Engineer: The target is a carboxymuconolactone decarboxylase-like domain-containing protein from Alphaproteobacteria: MAESPRDKGLALFAEIYGEDMARTTREHMESNTAFGAKQTEWTIDFAFGEVWSRDGLERKMRSCAVLGMLIASRAYDEIVYHTRMGLKNGLTRQELEEIFYSAIPYAGFPAAQSAKKAMLEAFAQIDAETARSQPPPR

The starting design is a 67-residue minibinder: SKDDYSPEEKKAGAKEYRAAAKKAIKKARSGDLDVMSKMVFLNESMKYVKKGFIPKKEAEKYMKAVQ

Backbone model:
């Protein structure tokens, strides 16, 4: 059945992050009138619904390309986020290390160093979340 | 579920959540809270309410503040 960009974007968002995240995001977009509200809408509708949902490049491979561009532009917070999304799309930490290495000759040592820091921050976030999600001893 | 947690665990969760909310709101006010970090915070807020860690009205206040 044909889906709108919004429906495709939320469906892909749910696949990557879970149904609760997608529902929370839909509810937020439907009520949000704050400064910059369109940024969230276009993230779902365009980035996810029109680009990430395309089947012409596997999501793992698309994550590699996106990380390369973000590293070169020194978008630290986006590198943290896309390291996490890349792992959800099938990248391993070892493969992320190879992306960091590739950045050295093509984005430069300083940009690559920032990418390494961002990747390590993403791993620490995930490790902390994993520790919190484990049941406490009873 | 609210029934899965002791009063001590709920108190610790509330403290953890309020610290995270303070950081998220500060970032939102400075324009440094990216869309995904915002969505994660909003979703975690709902989870913490469901666990009984934070009153719903308090969480909704913080969620509105990061919009």
């Amino acid at each position: 059945m044909a889906e709108s960009p919004r429906d495709k974007g939320l469906a892909l968002f749910a696949e990557i992050y879970g149904e609760d995240m997608a529902r929370t995001t839909r509810e937020h977009m439907e009520s949000n009138t704050a400064f910059g509200a369109k940024q969230t809408e276009w993230t779902i509708d365009f980035a996810f619904g029109e680009v990430w949902s395309r089947d012409g490049l596997e999501r793992k491979m698309r994550s590699c390309a996106v990380l390369g561009m973000l590293i070169a532009s020194r978008a630290y917070d986006e590198i943290v986020y896309h390291t996490r999304m890349g792992l959800k799309n099938g990248l391993t930490r070892q493969e992320l290390e190879e992306i960091f290495y590739s950045a050295i000759p093509y984005a430069g040592f300083p940009a690559a160093q920032s990418a390494k820091k961002a990747m390590l921050e993403a791993f620490a976030q995930i490790d902390a979340e994993t520790a919190r999600s484990q049941p406490p001893p009873r | 579920s609210k029934d899965d947690y002791s009063p001590e665990e709920k108190k610790a969760g509330a403290k953890e959540y309020r610290a995270a909310a303070k950081k998220a709101i500060k970032k939102a006010r400075s324009g440094d809270l990216d869309v995904m970090s915002k969505m994660v915070f909003l979703n975690e807020s709902m989870k913490y309410v469901k666990k009984g860690f934070i009153p719903k009205k308090e969480a909704e206040k913080y969620m509105k503040a990061v919009q």

Where do they meet?

Analyst: Every structure and outcome here is computed, with no binding measurements involved. The site is mostly helical, and the binder covers it with helix 2. Binder V35, M36, M39, V40 and L42 supply the nonpolar packing, while K38 and N43 add hydrogen bonds. From helix 1, E16 forms a salt bridge with target R132.

Engineer: Each trial mutates the best design so far, the parent. D32E lengthens a binder loop residue that grazes target D77. Which way does predicted binding move?

Analyst: Neither way, so the parent stays. Glutamate also only grazes D77, and keeping the same charge at the rim probably changes little.

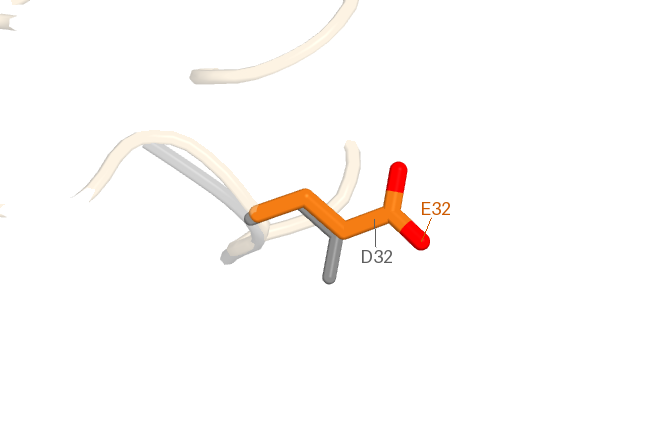
D32E, with the old side chain gray and the new one orange; target residues, blue in other close-ups, are too distant to draw. Only one of the repeated predictions is pictured each time, with dashes for its possible hydrogen bonds; only those that persist from model to model count as bonds in the text.

Engineer: E16Y replaces the partner of target R132, and Q67Y changes the binder's terminal residue, which brushes target H28, N32 and A34. Do they reduce predicted affinity?

Analyst: Yes, sharply. No reliable bound arrangement emerges, so contacts cannot show which tyrosine is responsible.

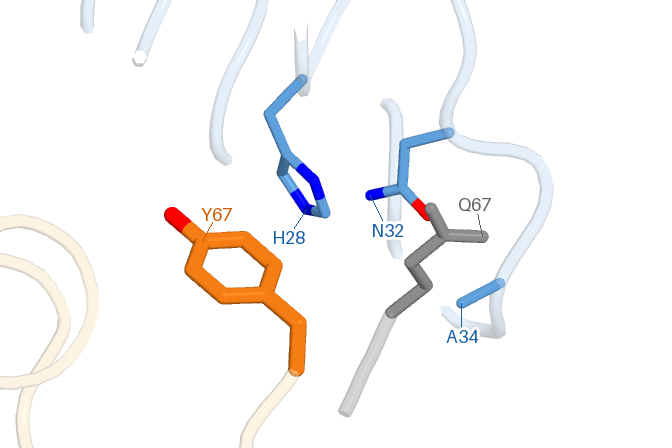
Q67Y with target H28, N32 and A34.

Engineer: E16S removes that same charge, while Y48V shrinks a helix 2 residue at the fringe of target R132. How does this variant stack up against the parent?

Analyst: Roughly level in predicted binding, and it is not kept. Neither new residue holds a steady contact, though binder S37 gains a hydrogen bond to target Y81. The salt bridge seems dispensable here, or its loss is offset.

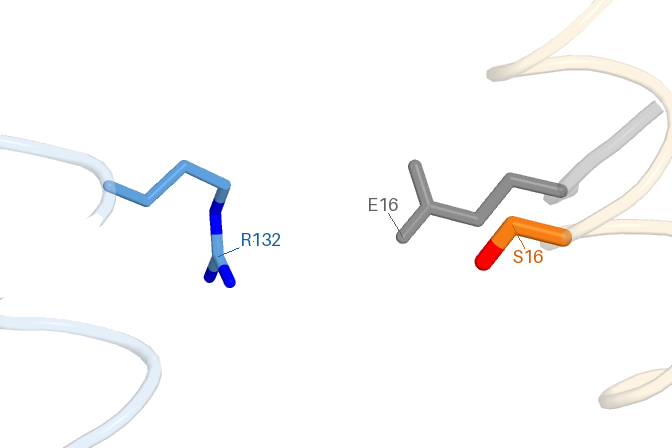
E16S with target R132.

Engineer: E9K reverses a helix 1 charge that skims target P136. M36E replaces a methionine lying against target F13, Y17 and Y81. Will the binder engage more strongly?

Analyst: No, far less strongly by prediction, with no dependable placement on the target. Burying a carboxylate among aromatic rings is a likely cost, although M36E is not separated from E9K.

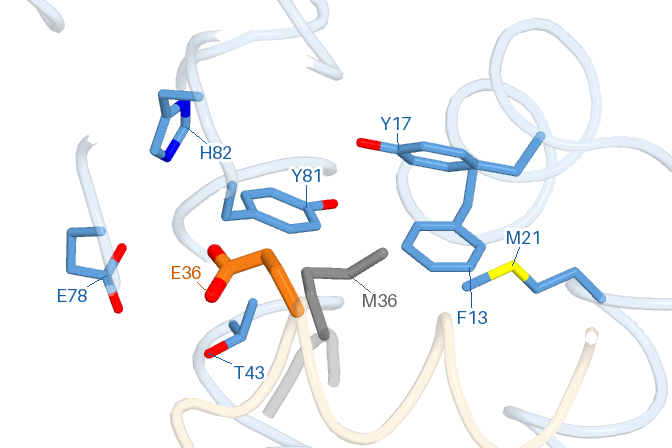
M36E with target residues including F13, Y17, E78 and Y81.

Engineer: Binder K38 hydrogen-bonds to target H28 and T40. Binder N43 rests on target M21 and T24, hydrogen-bonding to the latter. Where do K38H and N43D send binding?

Analyst: The prediction hardly moves, and the parent stays. Both positions lose their hydrogen bonds: H38 just reaches H28, and D43 still rests on M21. New packing of binder M39 on target T40 and binder L42 on target T24 may compensate.

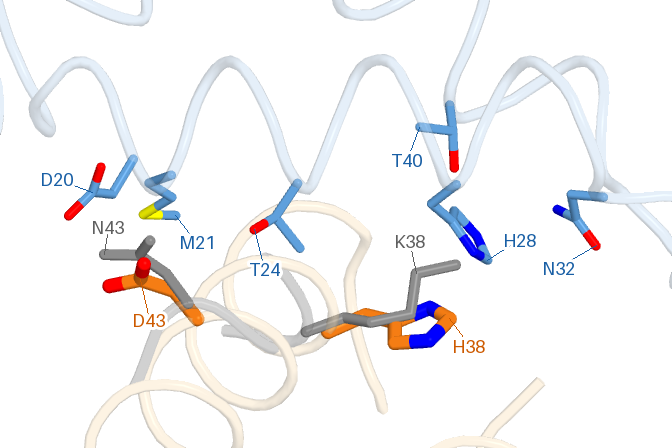
K38H and N43D with target M21, T24, H28, T40 and neighbors.

Engineer: E16D shortens the acid facing target R132, and V35Y enlarges a valine seated against target Q39, T40 and T43. Does affinity drop?

Analyst: Yes, it is predicted to drop, and the bound arrangement is uncertain. Since position 16 tolerates serine in another pair, I suspect the ring is too large for the valine's seat.

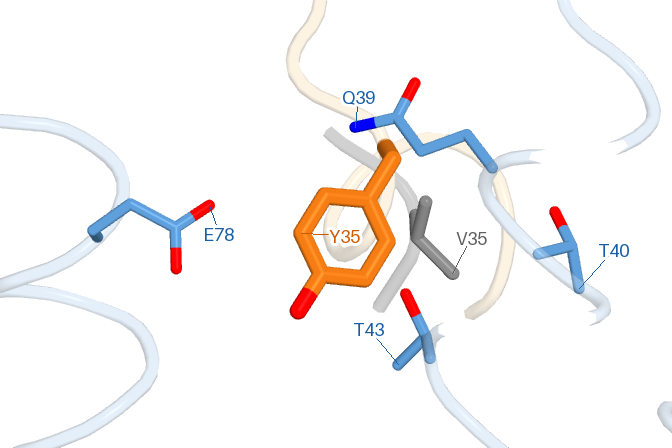
V35Y with target Q39, T40, T43 and E78.

Engineer: V35S puts a small polar residue in that seat, and M39L branches a side chain lying on target T25 and H28. How does the pair compare with the parent?

Analyst: Behind it on predicted binding, with no trustworthy complex to inspect. Serine may give up useful nonpolar packing, but this trial cannot divide the blame.

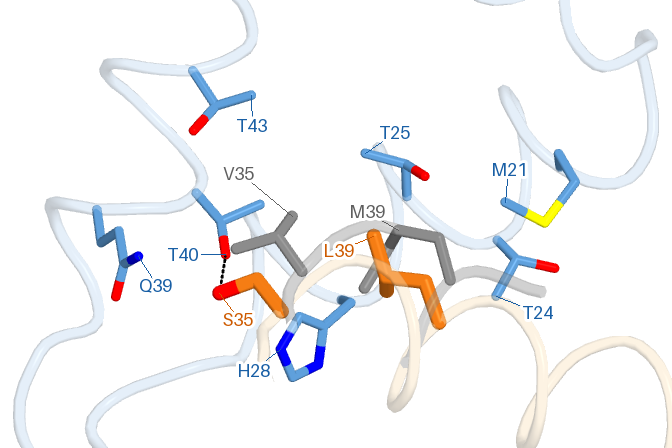
V35S and M39L with target residues including T25, H28, Q39, T40 and T43.

Engineer: N43A alone removes the amide that touches target M21 and hydrogen-bonds to T24. Will that strengthen engagement?

Analyst: No, it is expected to weaken it, and the binder has no clear placement. Aspartate is tolerated alongside K38H without that hydrogen bond, so alanine may lack the necessary size or polarity.

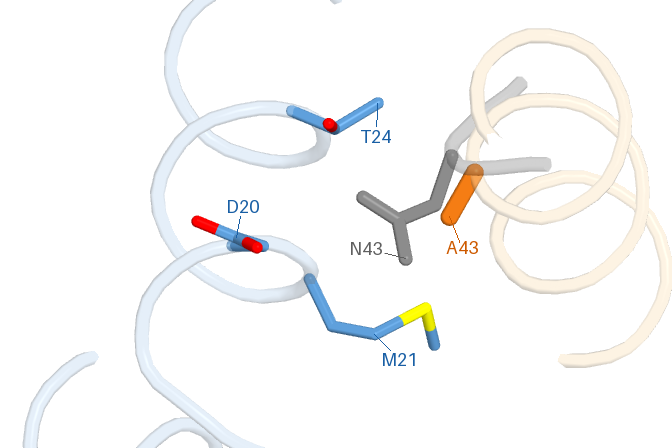
N43A with target D20, M21 and T24.

Engineer: V35G strips away the side chain against target Q39, T40 and T43. In which direction does binding go?

Analyst: Downward in the prediction, again without a reliable complex. Glycine offers no side-chain packing and tends to loosen helices. Together with the tyrosine and serine variants, this suggests a need for a compact hydrophobic residue.

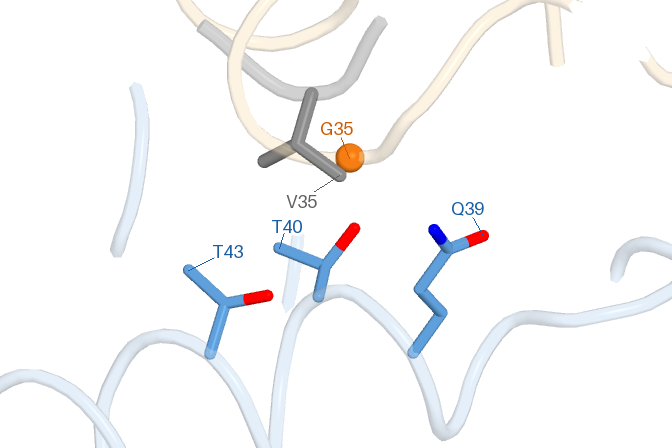
V35G with target Q39, T40 and T43.

Engineer: On helix 2, V40F enlarges a residue touching target M21, and M46K puts a charge where there is no steady contact. Do they reduce affinity?

Analyst: No, they raise predicted affinity, and this becomes the parent. F40 reaches target Y17 as well as M21. K46 lies against target T24, hydrogen-bonds to it and forms a salt bridge with E27. The wider hydrophobic contact, the charge pairing or both could account for the gain.

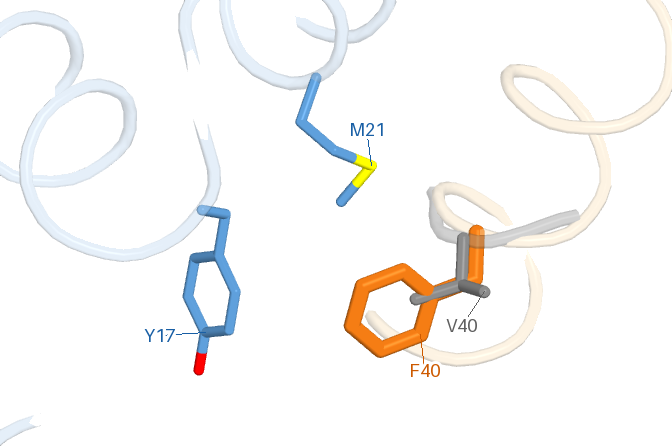
V40F with target Y17 and M21.

Engineer: In this parent, binder M39 contacts target T24, T25 and H28, and binder Q67 also leans on H28. How does a variant with M39L and Q67W stack up?

Analyst: Its computed binding falls behind, so it is dropped. L39 meets target T25 and T40, and W67 lies on H28. However, binder K38 loses its packing and hydrogen bond with H28, and binder V35 loses target T43. The bulky tryptophan may be competing with K38 for H28.

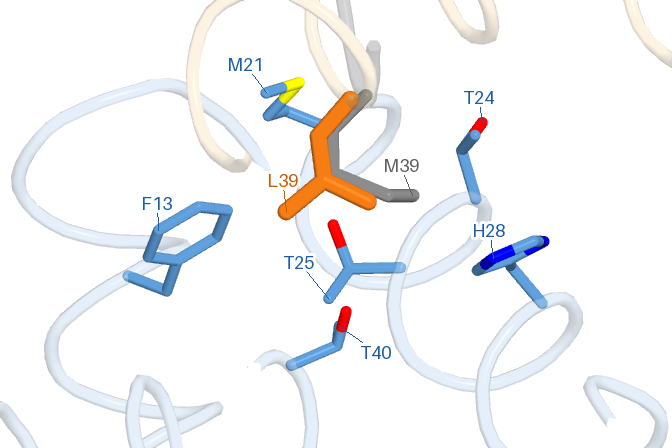
M39L with target F13, M21, T24, T25, H28 and T40.

Engineer: V35T and M39T place hydroxyls at two packing positions, one facing target Q39, T40 and T43, the other T24, T25 and H28. Will the binder hold more strongly?

Analyst: No, predicted binding is much weaker, with no dependable arrangement. Threonine resembles valine in shape but is more polar, and it is shorter than methionine. Together they probably erode the hydrophobic face.

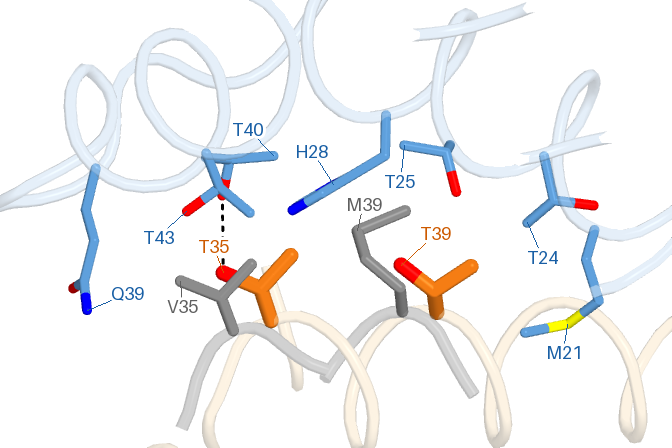
V35T and M39T with target residues including T24, T25, H28, Q39, T40 and T43.

Engineer: Take M39L alone, replacing the methionine on target T24, T25 and H28. Which way does binding move?

Analyst: Upward: predicted binding improves, and L39 joins the parent. It contacts target F13, T25, H28 and T40, while binder K38 gains a hydrogen bond to T40. Branched leucine seems to fit this hollow better. That identifies Q67W as the liability in its pairing with M39L. It also casts suspicion on V35S, although that trial has a different parent.

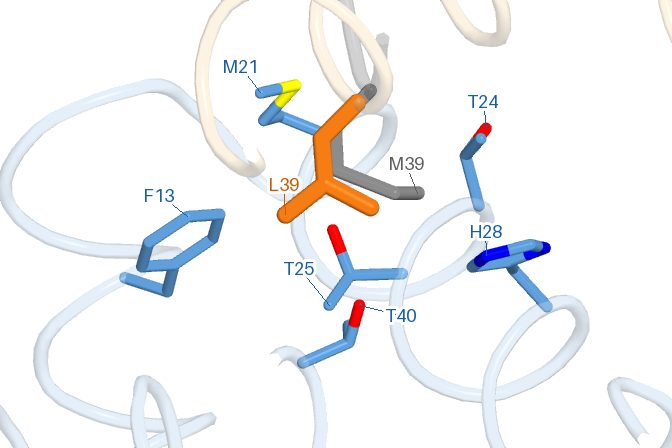
M39L with target residues including F13, T25, H28 and T40.

Engineer: L39F enlarges that leucine against target F13, T25, H28 and T40, and E16Y replaces the glutamate paired with target R132. Is affinity reduced?

Analyst: Yes, modelled affinity falls, and the parent stays. F39 keeps those neighbors and adds target I44. Y16 still lies on R132, with a hydrogen bond replacing the salt bridge. Crowding or the lost charge could matter, but the contacts do not settle it.

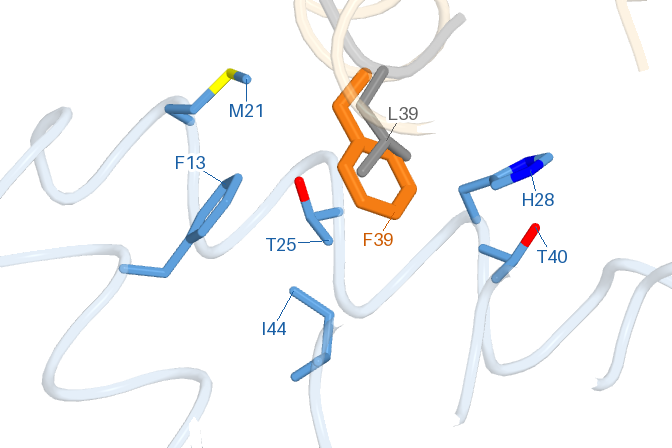
L39F with target F13, M21, T25, H28, T40 and I44.

Engineer: L42H changes the leucine resting on target H28, and N43D adds a charge beside target M21 and T24. Where does this stand against the parent?

Analyst: Behind it on predicted binding. H42 keeps H28, but D43 retains only M21, and binder L39 loses target F13. Since the earlier N43D pair is level, histidine may be a poor substitute for leucine's nonpolar surface, or aspartate may cost more in this setting.

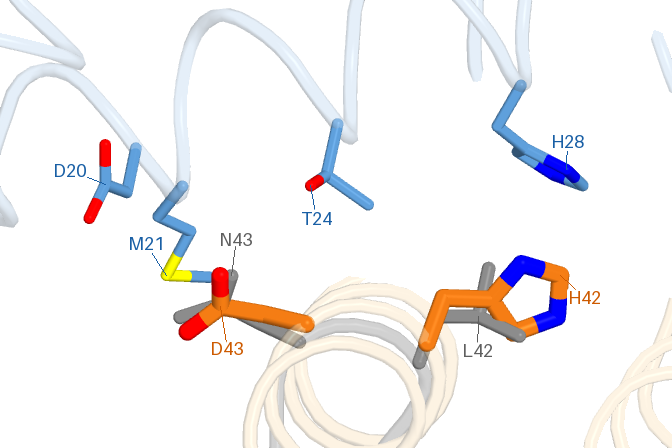
L42H and N43D with target D20, M21, T24 and H28.

Engineer: D34I replaces a binder loop aspartate close to target D77 and E78, and Y48A trims the tyrosine grazing target R132. Will they let the binder engage more strongly?

Analyst: Yes, more strongly by prediction, and both are kept. I34 settles against D77 and E78, while A48 has no lasting contact. Relief of repulsion between acids is the likeliest reason, perhaps helped by the new packing, though neither mutation is tested alone.

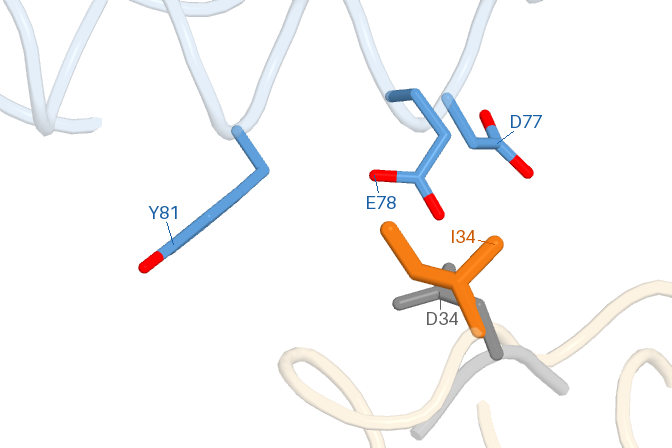
D34I with target D77, E78 and Y81.

Engineer: Which design is best overall?

Analyst: The one carrying D34I, M39L, V40F, M46K and Y48A: SKDDYSPEEKKAGAKEYRAAAKKAIKKARSGDLIVMSKLFFLNESKKAVKKGFIPKKEAEKYMKAVQ

Its predicted binding is far better than the starting design's. The interface is modelled with confidence and also includes a salt bridge from binder K27 to target D77.

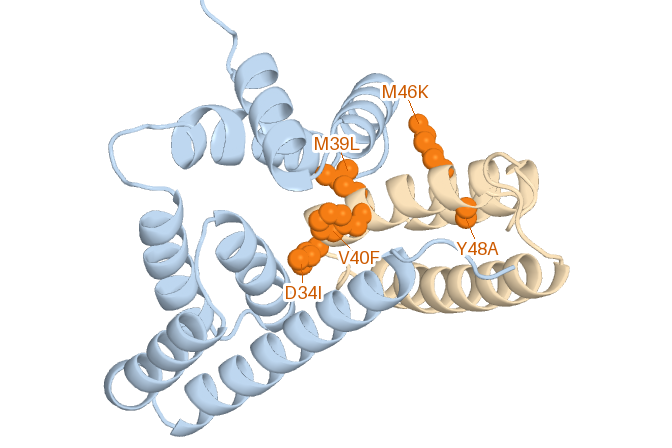
The final complex, with the target pale blue, the binder pale orange and side chains that differ from the start as orange spheres.

Engineer: What does this target want from a binder?

Analyst: The predictions favor a helix with a closely fitted hydrophobic face. That means compact valine at binder position 35 against target Q39, T40 and T43, and methionine at 36 among target F13, Y17, F48 and Y81. Leucine at 39, against target F13, T25 and T40, is the only gain traced to a single mutation. Phenylalanine at 40 covers target Y17, M21 and Y81, and leucine at 42 rests on target H28.

Around that face, the favored design has asparagine at 43 bonding to target T24, lysine at 46 pairing with target E27, and an uncharged residue at 34 beside target D77 and E78. The polar contacts of binder E16 and K38 appear more negotiable.

The predictions argue against glycine at 35, alanine at 43 and tryptophan at 67. Less directly, paired mutations warn against a charge at 36, histidine at 42, and polar or aromatic replacements at 35 and 39.